A binder for this site on the AB hydrolase-1 domain-containing protein from Spizellomycetales faces a mixed chemical problem. The surface is mostly loops, with acidic side chains and exposed backbone lying close to hydrophobic ones, so a partner must cover nonpolar groups without stranding polar ones. All structures and effects on binding described here are computed, and none is measured.

Target sequence: MSLTEASKIKAIIVPGNGCDDVRDSVFYDWLAQRIRPLFPGGVILRDFPDPYVARESIWIPFILNELGCDENTVLIGHSSGASAIMRLLENHKVLGAVLISAALTDQGIENERASGYYSRPWQWSAMTKNAKFIIQISSEDDHLVPIDEQRTVAKGLGGDVEYLEFKDMGHFLMSEVPQIAQVIERKMKILE

Starting binder sequence: MFPSNLTPEQLLYILKYFLELVKKLNEETPNPSVYFLAQLIESAIKRFENGPGKNPDSLRAFLYYIYKLLKRVLRRDSDRRRRRRRRRR

The starting design is an 89-residue minibinder that meets the target through its helices 2 and 3. Each trial makes one substitution in the baseline, the best design up to that point.

## Trial 1: F36->Y

Binder F36, in helix 2, rests against target N17, G18 and Y52. Under F36->Y, predicted affinity goes down, and the baseline stands. The tyrosine keeps those neighbors and hydrogen-bonds to target N17, including its backbone. These bonds may not repay the cost of fitting a hydroxyl here and stripping it of water.

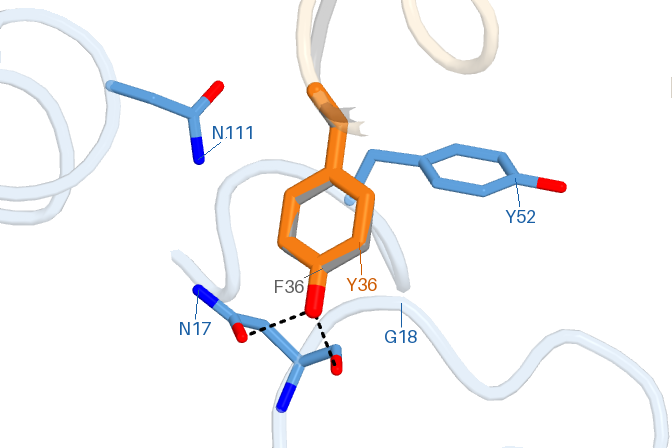
F36->Y with target N17, G18, Y52 and N111; close-ups show the old side chain in gray, the new in orange and target residues in blue. Throughout, dashed lines are the polar contacts of just the one model drawn; the text follows the consensus of the predictions, so the two can differ.

## Trial 2: F62->A

Binder F62, in helix 3, lies against target H143, L144 and L173. Once F62->A is in place, the binder is predicted to bind more loosely, so F62 stays. Alanine only grazes target L173, probably leaving bare a largely nonpolar patch that the ring covered.

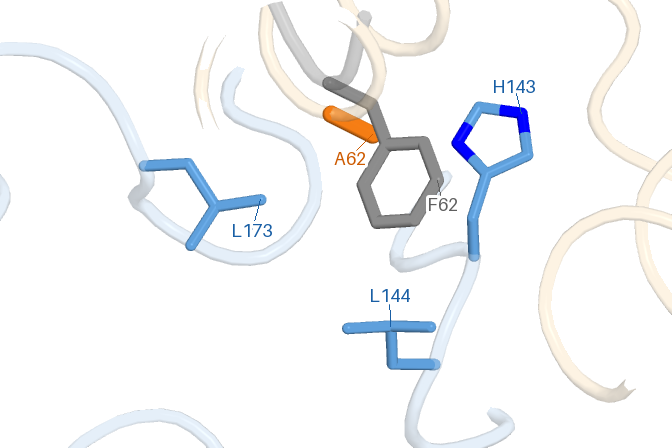
F62->A with target H143, L144 and L173.

## Trial 3: Q39->H

Binder Q39, in helix 2, touches target I109 and hydrogen-bonds to the backbone of target N111. Consider Q39->H, which tends to worsen modelled binding and is dropped. Histidine makes no lasting contact with the target. Its rigid ring likely cannot put a polar group where the flexible glutamine does.

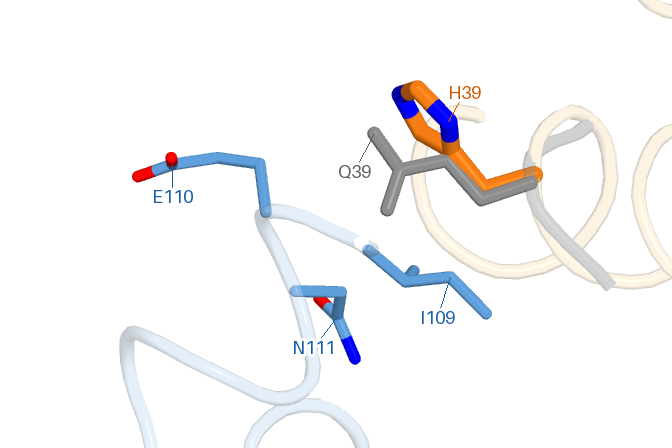
Q39->H with target I109, E110 and N111.

## Trial 4: R72->H

Binder R72, in helix 3, forms salt bridges with target D20 and D24. The model suggests that R72->H leaves affinity lower than before, and arginine is retained. Histidine touches and hydrogen-bonds to target D20, but the salt bridges are gone. Shorter and mostly neutral, it seems a poor partner for this acidic loop.

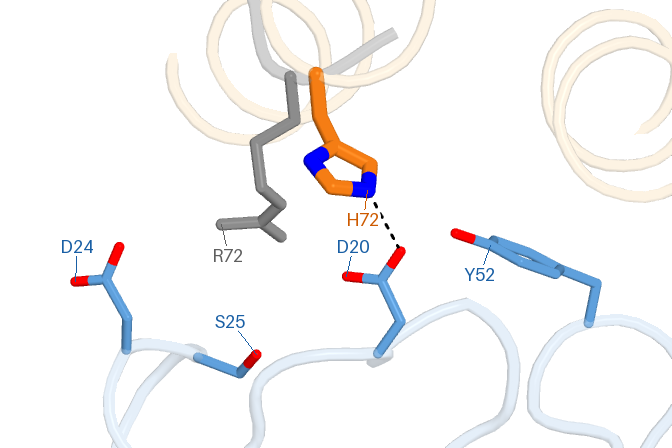
R72->H with target D20, D24, S25 and Y52.

## Trial 5: F36->T

This substitution puts a small, branched, polar residue in place of the binder ring that meets target N17, G18 and Y52. Under F36->T, predicted affinity falls sharply, and the baseline is unchanged. The variant cannot be placed reliably on the target, so its contacts are unknown. The ring may help seat the whole helix.

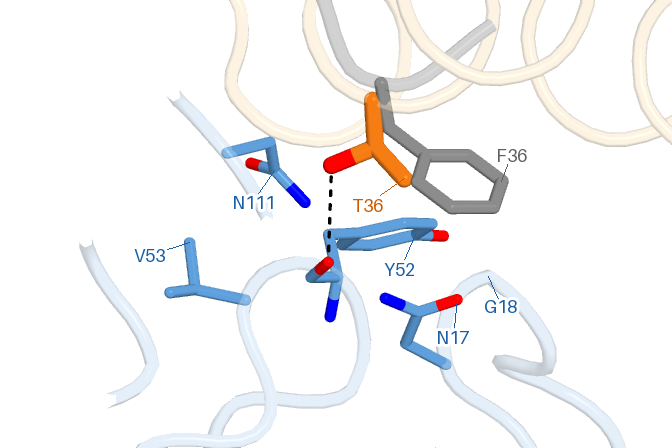
F36->T with target N17, G18, Y52, V53 and N111.

## Trial 6: Y35->L

Binder Y35, in helix 2, hydrogen-bonds to target E110 and leans on target N111. With Y35->L in place, the binder is expected to hold the target more loosely, so Y35 remains. Leucine, which has no hydroxyl and less reach, loses steady touch with the target. A new hydrogen bond from binder N55 to target D141 apparently does not compensate.

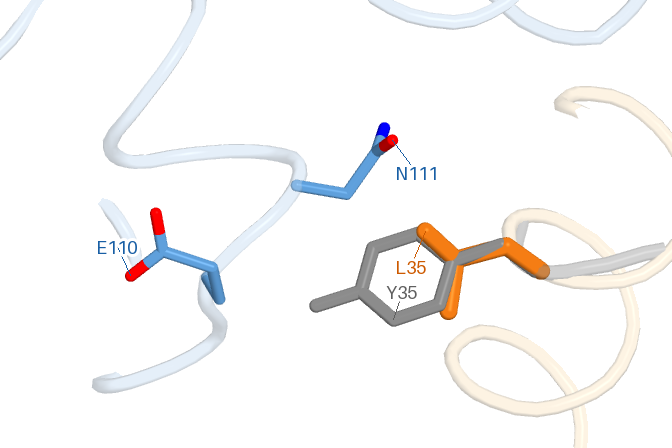
Y35->L with target E110 and N111.

## Trial 7: Y65->F

Binder Y65, in helix 3, sits against target V26 and L173. Consider Y65->F, which tends to improve modelled binding and becomes the baseline. Phenylalanine keeps both neighbors and adds target C19, while binder L69 now meets target G18. Removing the hydroxyl plausibly lets the ring settle more closely into nonpolar surroundings.

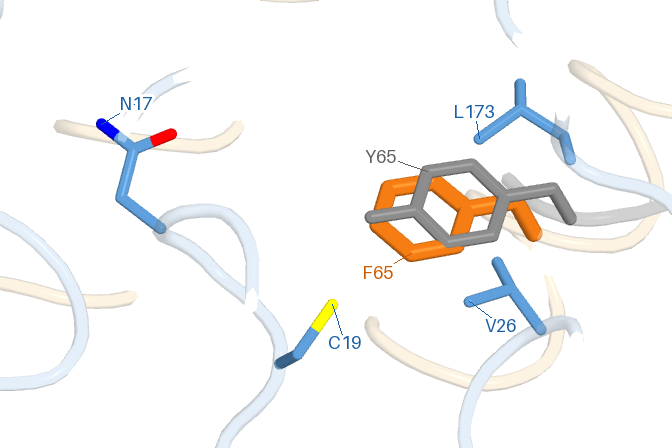
Y65->F with target N17, C19, V26 and L173.

## Trial 8: F36->W

Here a larger ring system replaces binder F36 beside target N17, G18 and Y52. The model suggests that F36->W lowers affinity, and it is set aside. Tryptophan touches target Y52 and N111 but leaves N17 and G18. Binder P32, Q39 and R47 also lose contact with target Y52, I109 and P146, respectively, as though the extra bulk displaces helix 2.

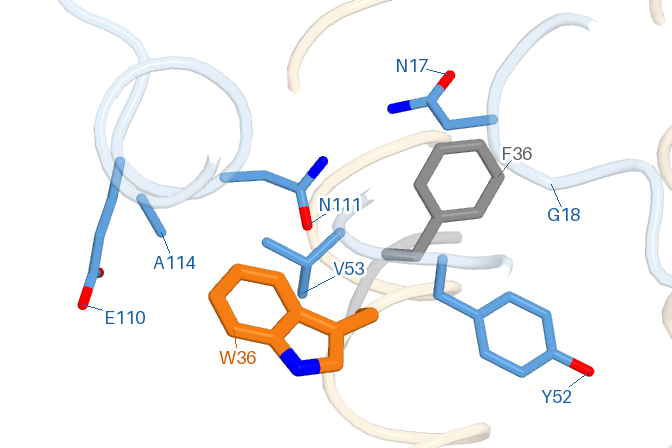
F36->W with target N17, G18, Y52, V53, E110, N111 and A114.

## Trial 9: R47->Y

Binder R47, in helix 2, hydrogen-bonds to target Q107 and lies along target H143, L144 and P146. Under R47->Y, predicted affinity holds about steady, and the baseline keeps arginine. Tyrosine still touches target H143 and hydrogen-bonds to the backbone of target D141. The new arrangement may offset what is lost, suggesting that positive charge is dispensable here.

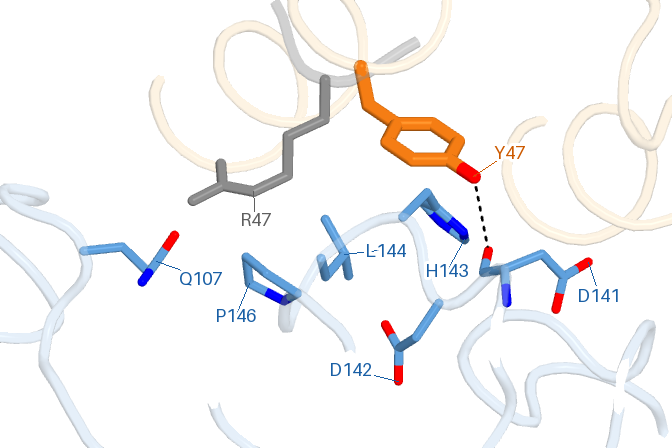
R47->Y with target Q107, D141, D142, H143, L144 and P146.

## Trial 10: F65->V

Binder F65 contacts target C19, V26 and L173. Once F65->V is made, the binder is predicted to bind more loosely, so F65 stays. Valine reaches only target L173, and binder L69 parts from target G18. Nonpolar character alone appears insufficient without the size to span the patch.

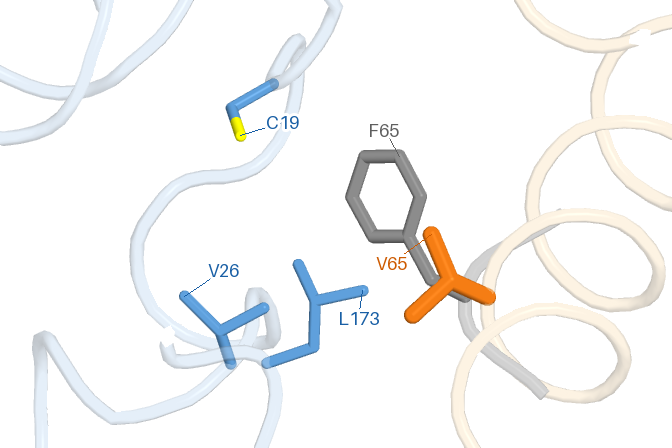
F65->V with target C19, V26 and L173.

## Trial 11: L40->V

Binder L40, in helix 2, rests against target L144. Consider L40->V, which tends to improve modelled binding and joins Y65->F in the baseline. Valine still meets target L144, while binder F65 loses touch with target V26. The contacts do not explain the gain, though a smaller side chain may fit more comfortably.

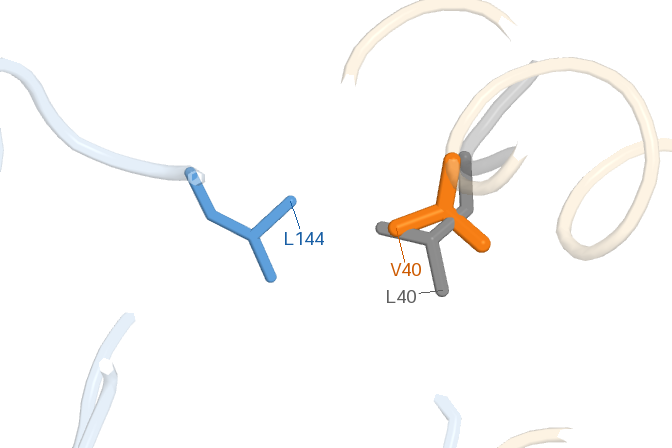
L40->V with target L144.

## Trial 12: F36->W

Tryptophan is tried again, now with binder V40 one turn away and F36 still against target N17, G18 and Y52. The model suggests that F36->W leaves affinity far lower than before, and it is discarded. Tryptophan keeps these neighbors and adds target N111, but binder P32, Y35 and V40 lose their contacts with target Y52, N111 and L144, respectively. Binder R47 gains a hydrogen bond to the target L144 backbone, and binder R72 moves against target D20. Again, the bulk seems to unsettle helix 2.

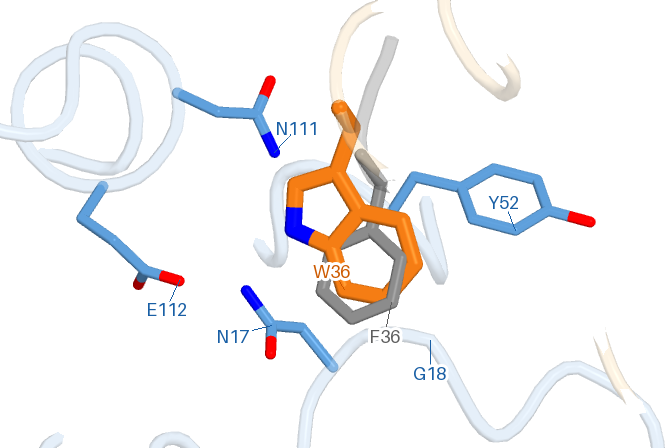
F36->W with target N17, G18, Y52, N111 and E112.

## Trial 13: P32->D

Binder P32, in helix 2, touches target Y52. Under P32->D, predicted affinity is essentially unchanged, and proline stays. Aspartate keeps that contact but brings its negative charge near target D50. Any repulsion appears small or offset, perhaps because water screens the charges.

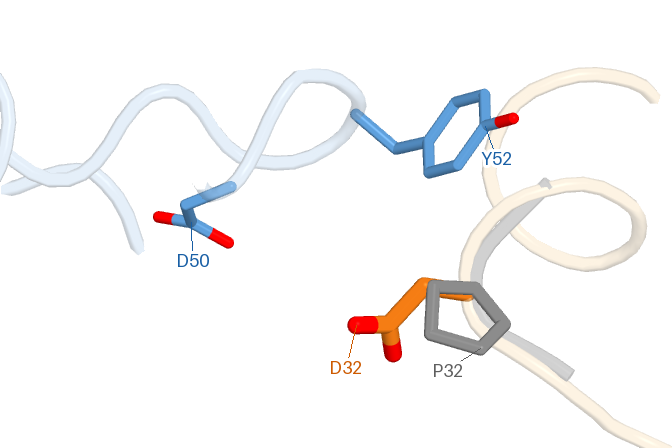
P32->D with target D50 and Y52.

## Trial 14: Q39->E

Binder Q39 still contacts target I109 and the target N111 backbone. With Q39->E in place, the binder is expected to bind about as before, and the baseline stands. Glutamate keeps the I109 contact and the backbone hydrogen bond, and also rests against target N111. Taken with the histidine result, this suggests that shape and hydrogen bonding matter more here than charge.

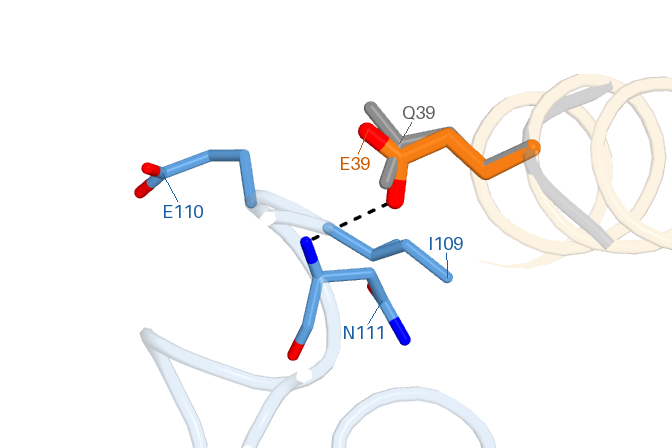
Q39->E with target I109, E110 and N111.

## Trial 15: F36->Q

A flexible amide replaces the ring of binder F36 against target N17, G18 and Y52. Consider F36->Q, which greatly worsens modelled binding and is not kept. Glutamine touches target Y52 and V53 but leaves N17 and G18, and binder P32, Y35 and Q39 all lose contacts. Binder S43 closes on target I109, and binder R47 hydrogen-bonds to the target L144 backbone. Without a flat, nonpolar support, helix 2 probably shifts.

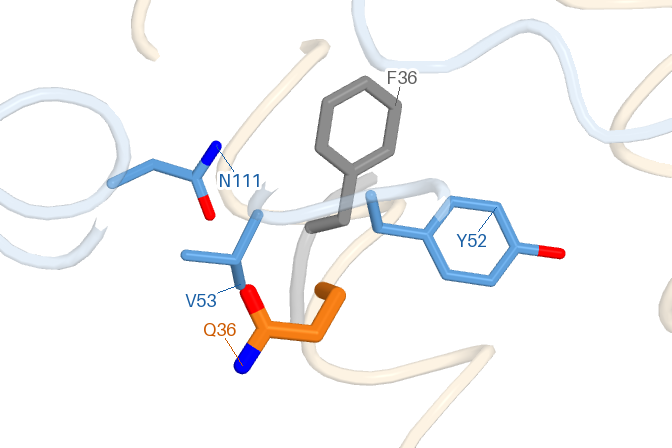
F36->Q with target Y52, V53 and N111, with the old binder laid onto the new pose.

## Trial 16: S58->T

Binder S58, in helix 3, hydrogen-bonds to target D141 and the backbone of target G170. The model suggests that S58->T leaves affinity about where it was, so serine remains. Threonine touches target G170 without those bonds, and binder N55 loses its hydrogen bond to the target D168 backbone. These polar links may contribute little, or the new packing may balance their loss.

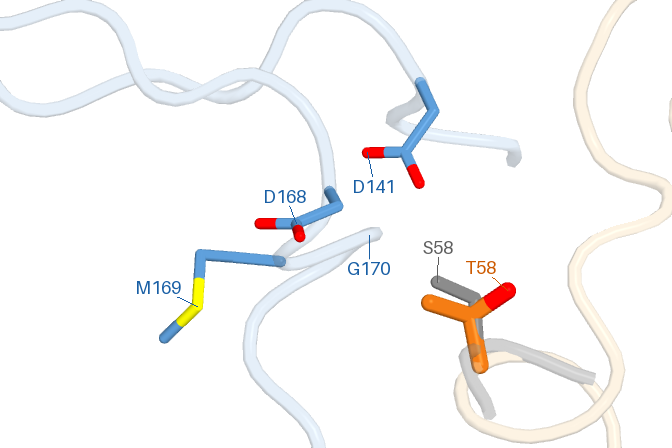
S58->T with target D141, D168, M169 and G170.

## Trial 17: S43->L

Binder S43, in helix 2, only brushes target I109 in this baseline. Under S43->L, predicted affinity holds roughly steady, and the substitution is not carried forward. Leucine lies against target I109 and L144, and binder R47 gains a hydrogen bond to the target L144 backbone. The contacts do not reveal why this brings no clear benefit.

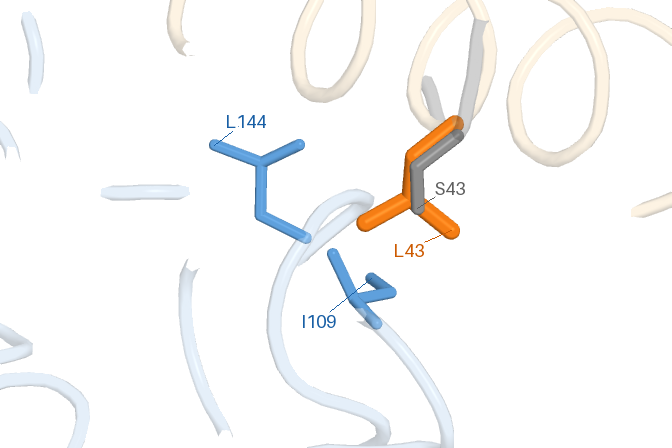
S43->L with target I109 and L144.

## Trial 18: A44->E

Binder A44, in helix 2, makes glancing contact with target H143 and L144. Once A44->E is introduced, the binder is predicted to bind far more loosely, so alanine stays. No dependable bound arrangement emerges. A long, charged side chain may lack both room and access to water here.

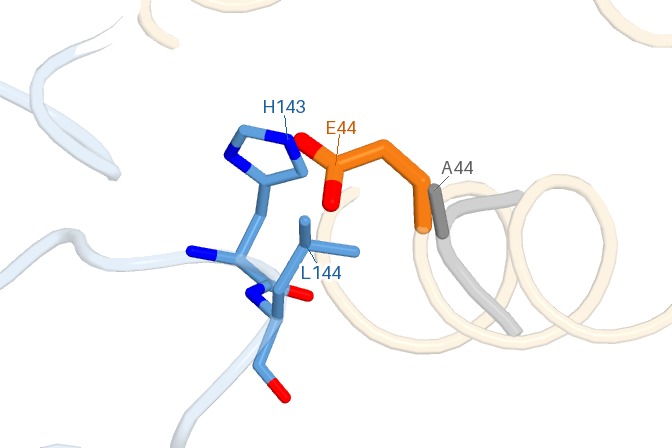
A44->E with target H143 and L144, with the variant laid onto the earlier design's pose.

## The resulting design

The best design overall carries Y65->F and L40->V. It is predicted to bind better than the starting design, and its interface is modelled with confidence.

Final binder sequence: MFPSNLTPEQLLYILKYFLELVKKLNEETPNPSVYFLAQVIESAIKRFENGPGKNPDSLRAFLYFIYKLLKRVLRRDSDRRRRRRRRRR

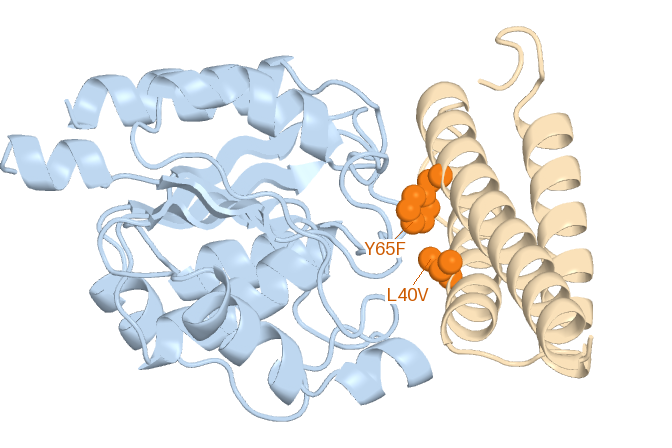
The whole final complex, with the target in pale blue, the binder in pale orange and side chains that differ from the start as orange spheres.

The predictions favor an interface built on phenylalanines at binder positions 36, 62 and 65. F36, against target N17, G18 and Y52, fares better than every larger, smaller or more polar replacement tried. F62 covers target H143, L144 and L173. F65, which ends up against target G18 and C19, does better than tyrosine or valine. Near target L144, the predictions favor compact side chains: valine over leucine at binder position 40, and alanine over glutamate at 44.

Among the binder's polar residues, they favor arginine at 72 facing the acidic loop around target D20, tyrosine at 35 beside target N111, and glutamine or glutamate at 39 to reach the target N111 backbone. Binder positions 32, 43, 47 and 58 each tolerate the one alternative tried. The changes to avoid, by these predictions, are replacing F36, shrinking F62 or F65, putting a bulky acid at 44, and shortening the polar reach of 35, 39 or 72. Added contacts alone are a poor guide to modelled binding at this site.